The surface this binder covers is made of a few strand residues, a loop with both greasy and charged side chains, and a polar stretch running into a helix. It belongs to a DRBM domain-containing protein from Polyporales.

Target sequence: MAFPAAPPGTANSFFDRTGTHRFENPDHGGRKYLPQVNEWSVGTITWVCERSGGFDHLPQWDAYPVWRGEELKQFHASGQSKQRAKEDAAKKMATSGHC

The starting design is a 94-residue minibinder: QEDFVEFYLSEVARKNGGDFEALENAFPRLARAYPEAMRRYYRKKLRVLRRAMRRDEPAIRRREGLNPEQFEDYVREVLRDARDYYELLRRRAQ

Every structure and binding outcome here is computed, not measured.

In the starting model, binder helix 2 sits on target R51, S52 and G53. Helix 3 runs past target D56, H57 and P59 to reach Q80 and R84, while helix 4 covers target R51, W61 and Q80 through Q83. Each variant is made from, and compared with, the best design so far, which I'll call the reference. Mutations are always in the binder.

Start with Y41→F, L49→Y, R63→M and Y74→W. In helix 3, Y41 grazes target D56, L49 rests on H57 and P59, and R63 hydrogen-bonds to Q80. Y74, in helix 4, brushes target Q80, S81 and R84. Carrying these mutations, the binder is predicted to interact far more weakly than the reference. No reliable pose emerges. Lost polar groups or added bulk could be responsible, but the four effects can't be separated.

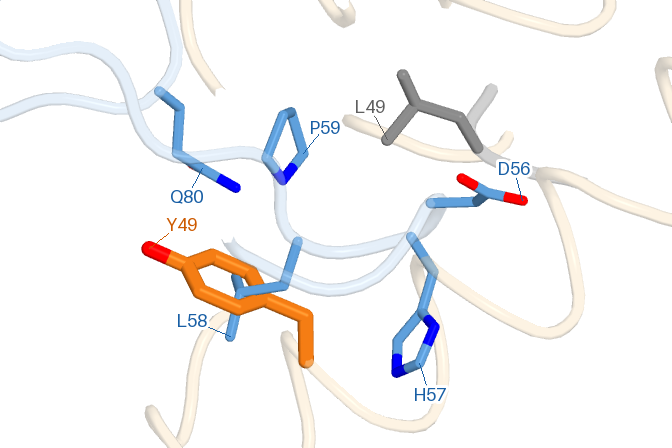
L49→Y overlaid on the earlier pose, with the old side chain gray, the new one orange, and target D56, H57, L58, P59 and Q80 blue. Dashes in these pictures mark polar contacts in a single prediction; only those that persist from model to model count as bonds in the text.

Take E64→K with V78→N. E64, in helix 3, forms a salt bridge with target R84, and V78, in helix 4, leans on Q80. Applied to this binder, the pair yields much looser predicted binding, with no dependable placement. Lysine could repel the arginine, and asparagine may make a poor substitute for valine's nonpolar surface.

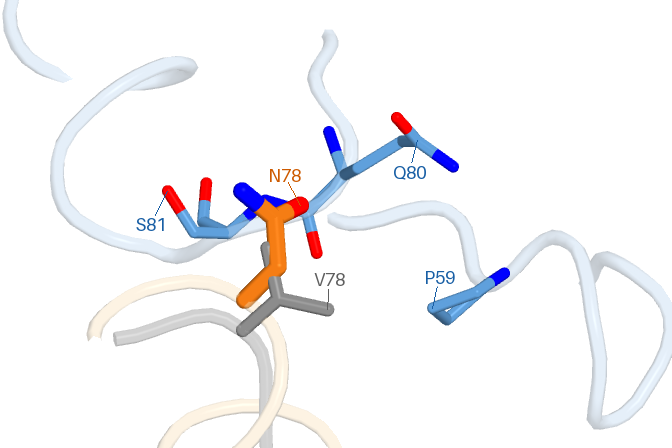
V78→N from the double mutant, overlaid on the earlier pose near target P59, Q80 and S81.

Now consider V78→N alone, again replacing the valine against target Q80. This mutation greatly weakens predicted binding, and the model cannot settle on a pose. It is therefore damaging even without the charge reversal, perhaps because an amide shielded from water finds no hydrogen-bond partner here.

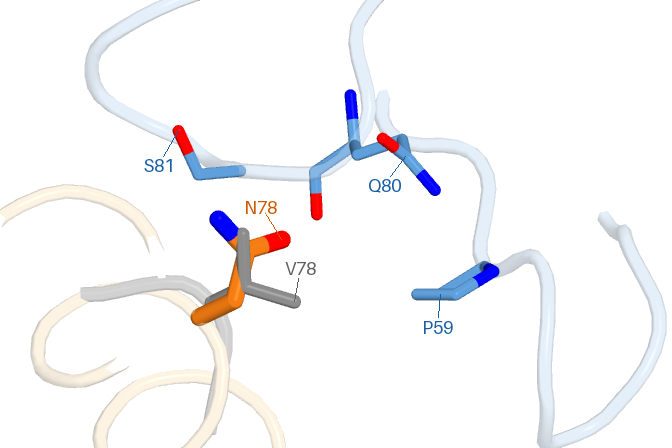
V78→N alone, overlaid on the earlier pose near target P59, Q80 and S81.

F20→L changes the helix 2 ring lying across target R51, S52 and G53. For this variant, we'd expect binding on par with the reference, which stays in place. Leucine keeps the R51 and S52 contacts but loses G53, suggesting that the ring is dispensable.

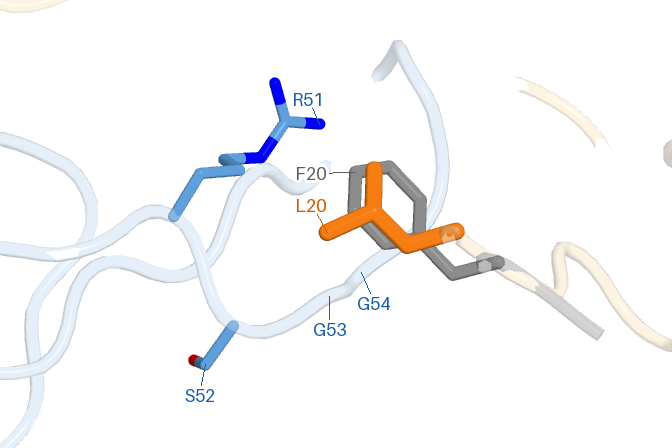
F20→L beside target R51, S52, G53 and G54.

A82→S adds a hydroxyl at a helix 4 position with no consistent target contact. Predicted affinity improves, and this becomes the reference. Serine just reaches target R51 and P59, while binder Y86 loses its hydrogen bond to target D56. A polar group may suit the nearby arginine, though such light contacts don't really explain the gain.

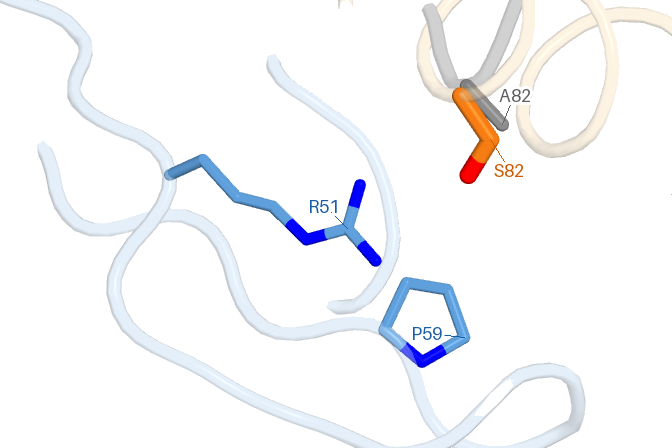
A82→S beside target R51 and P59.

The next variant combines D19→A in a loop, P28→V in helix 2, R40→A in helix 3 and D84→E in helix 4. None of the old residues steadily touches the target. With all four, the binder forms a stronger predicted interaction, and they are carried forward. Only E84 reaches the target, skimming K82. Removing a helical proline and swapping aspartate for helix-friendlier glutamate might steady the fold, but no single mutation can take the credit.

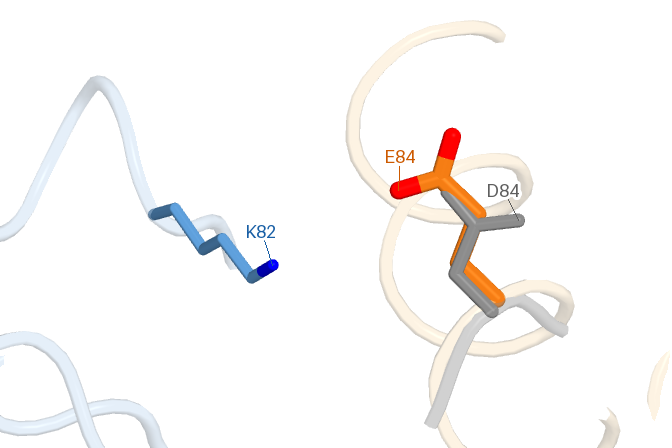
D84→E beside target K82.

Y74→K and Y85→R replace two helix 4 tyrosines. Y74 now hydrogen-bonds to target Q80 and lies against R84, while Y85 nestles among R51, F55 and W61. Together they yield a far looser binder in the prediction, with no trustworthy pose. Both trade aromatic packing for positive charge near a target arginine, a plausible source of trouble.

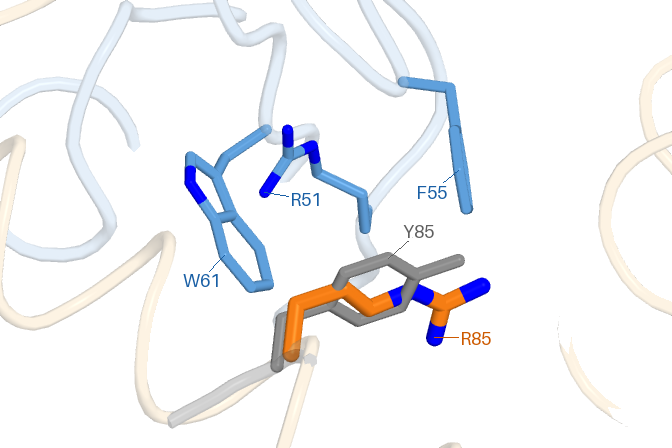
Y85→R overlaid on the earlier pose near target R51, F55 and W61.

In helix 2, try F20→N with F27→M. F20 covers target R51, S52, G53 and F55, and F27 also touches F55. The pair leaves predicted binding about as it is and isn't kept. Asparagine hydrogen-bonds to the target R51 backbone and touches S52 and F55, while methionine stays on F55. Binder Y86 loses its bond to that residue's backbone, and binder L89 loses its packing there, so gains and losses may cancel.

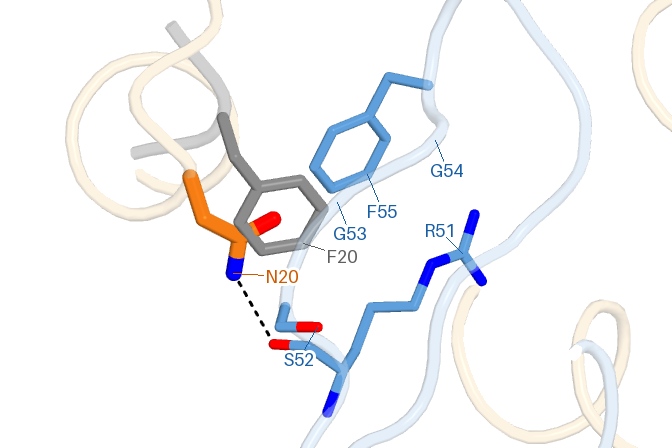
F20→N beside target R51 through F55.

F20→L returns alongside L23→M, also in helix 2. F20 covers the same strand patch, and L23 contacts target F55. For this variant, we'd expect stronger binding, and it becomes the reference. L20 retains all of phenylalanine's partners, and M23 still meets F55. Flexible methionine may fit that ring better, but F20→L was neutral only in an earlier background, so either mutation could contribute.

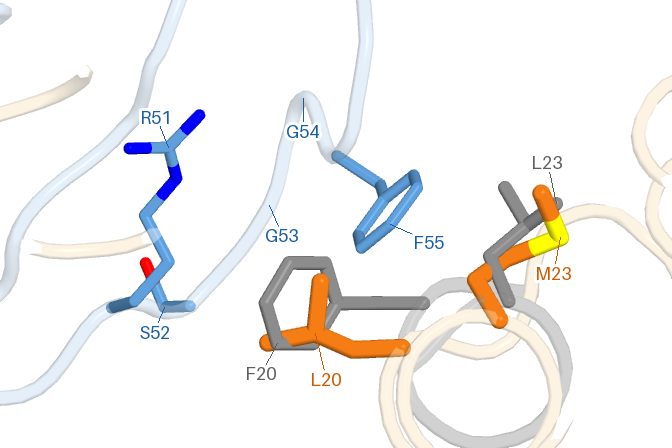
F20→L and L23→M beside target R51 through F55.

Y74→F and D81→E are both in helix 4. Y74 bonds to target Q80 and rests on R84, while D81 sits against W61 and K82 and hydrogen-bonds to the K82 backbone. Predicted affinity declines from the reference. F74 keeps R84 but lacks the hydroxyl for Q80, and E81 keeps the backbone bond but trades W61 for target S81. Binder L49 and V78 also lose packing on target P59 and Q80, respectively. New contacts, including a salt bridge from binder K45 to target D56, apparently don't compensate.

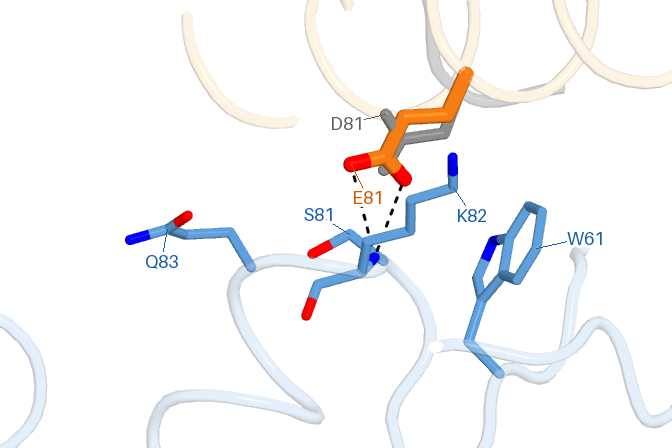
D81→E beside target W61, S81, K82 and Q83.

Next come L20→F and R63→E. L20 spans target R51, S52, G53 and F55, and R63 hydrogen-bonds to Q80. Applied to the reference, they give a weaker modelled interaction. F20 touches the same residues, but E63 loses steady contact, and binder S82 drops the hydrogen bond it now makes to target R51 in the reference. I'd suspect the lost polar contacts, although neither mutation is isolated.

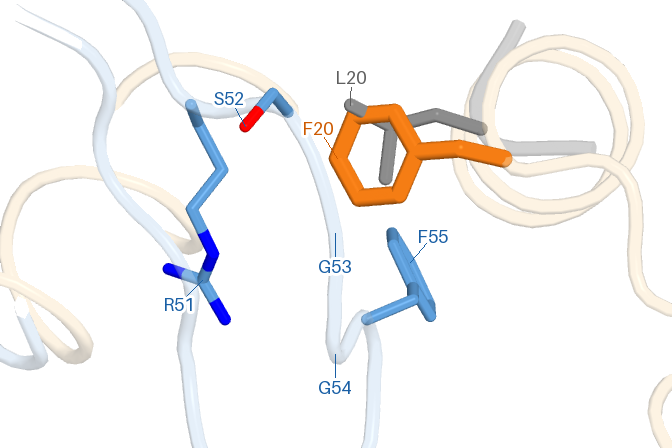
L20→F beside target R51 through F55.

M23→E and Y41→S alter residues facing the target loop, where M23 touches F55 and Y41 hydrogen-bonds to D56. These mutations yield a binder predicted to be looser than the reference. E23 still reaches F55 but brings negative charge close to D56, and S41 makes no lasting contact. Repulsion and the missing bond probably outweigh a new salt bridge between binder K45 and target D56.

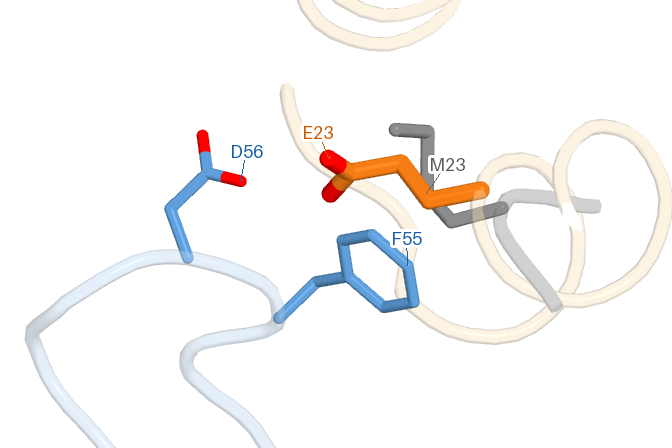
M23→E beside target F55 and D56.

S82→Q lengthens the helix 4 side chain that hydrogen-bonds to target R51. It leaves predicted binding essentially unchanged, so serine stays. Glutamine keeps the R51 bond and adds one to the target F55 backbone, while binder Y86 switches from that backbone to target D56. Binder E84 gains a salt bridge to target K82, but some packing on L58 and P59 disappears. It looks like an even trade.

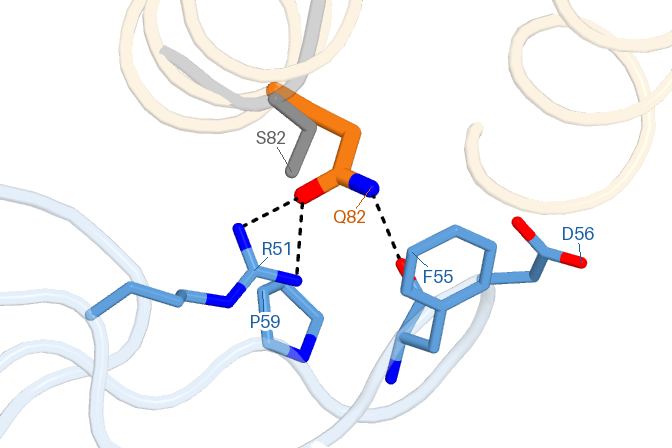
S82→Q beside target R51, F55, D56 and P59.

V78→Y replaces the valine tucked against target P59 and Q80. For this variant, we'd expect binding to be far weaker than the reference's. Tyrosine touches both residues, but binder L49 comes off target L58 and P59, and binder Y41 loses its bond to D56, even as salt bridges form elsewhere. The large ring may wedge helix 3 away from the loop. Together with the asparagine result, this suggests a site for something compact and nonpolar.

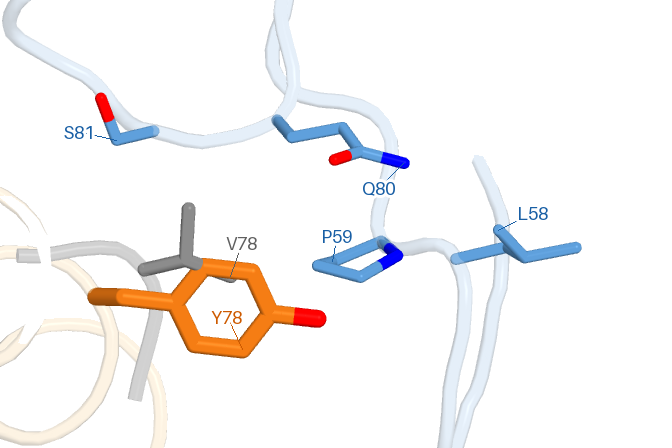
V78→Y beside target L58, P59, Q80 and S81.

Consider D81→A with Y86→P in helix 4. D81 contacts target W61 and bonds to the K82 backbone, while Y86 lies on F55 and bonds to its backbone. Predicted affinity falls sharply, and no convincing pose remains. Neither new side chain can make those bonds, and proline may distort the helix as well.

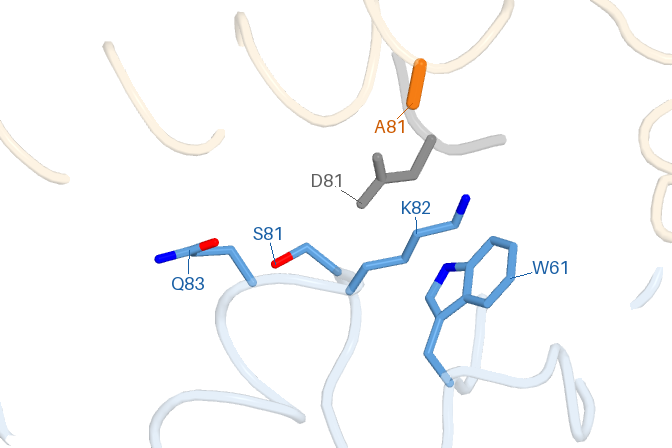
D81→A overlaid on the earlier pose near target W61, S81, K82 and Q83.

L20→T, K45→W, E77→M and L89→S span three helices. L20 covers target R51 through G53 and F55, K45 rests on D56, E77 bonds to S81 and touches Q83, and L89 meets F55. Carrying this set, the binder is predicted to interact much more weakly and cannot be placed with confidence. Thinner packing around F55 and the loss of the S81 bond are candidate causes, but the blame can't be divided.

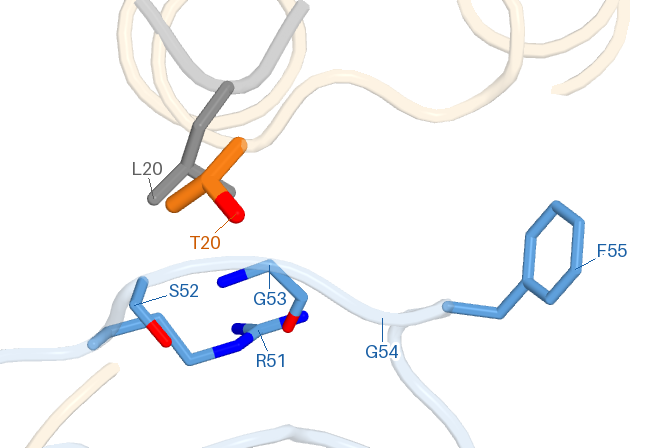
L20→T beside target R51 through F55.

E64→I and Y85→W change the salt-bridge partner of target R84 and the ring against R51, F55 and W61. Applied together, they yield far looser predicted binding. The pose shifts: I64 lands on target L58 and Q80, W85 has no stable contact, and binder L20 leaves R51, S52 and F55. The missing salt bridge, an oversized ring, or both could drive the move.

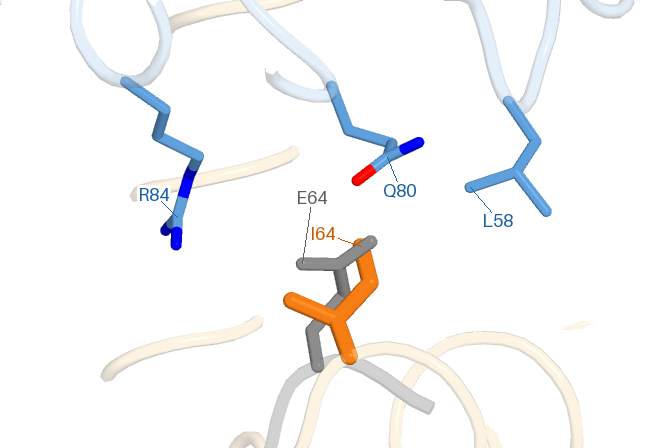
E64→I near target L58, Q80 and R84, with the old binder overlaid on the new pose.

The best design overall carries D19→A, F20→L, L23→M, P28→V, R40→A, A82→S and D84→E. It has a confidently modelled interface and is predicted to bind far better than the start.

Final sequence: QEDFVEFYLSEVARKNGGALEAMENAFVRLARAYPEAMRAYYRKKLRVLRRAMRRDEPAIRRREGLNPEQFEDYVREVLRDSREYYELLRRRAQ

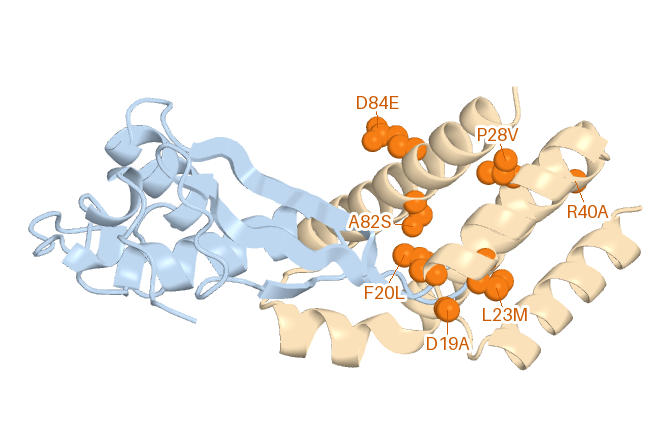
The whole final complex, with the target pale blue, the binder pale orange, and side chains that differ from the start as orange spheres.

For this target, the predictions favor a largely hydrophobic collar around F55, supplied by binder L20, M23, F27, Y85, Y86 and L89. Binder position 20 is fairly forgiving, accepting phenylalanine, leucine and, alongside F27→M, asparagine. Position 78 looks much stricter, favoring compact, nonpolar valine against target P59 and Q80, with binder L49 covering L58 and P59 nearby. At binder position 82, serine or glutamine suits target R51.

Around that packing, the favored models keep matched polar partners: binder Y41 for target D56, R63 and Y74 for Q80, E77 for S81, D81 for the K82 backbone, and E64 for R84. These positions change only in combination, so their individual importance is less certain. The predictions argue most directly against asparagine or tyrosine at binder position 78. More tentatively, they discourage like charges beside target D56, R51 or R84, proline within helix 4, and swapping binder Y85 for a charged or larger side chain.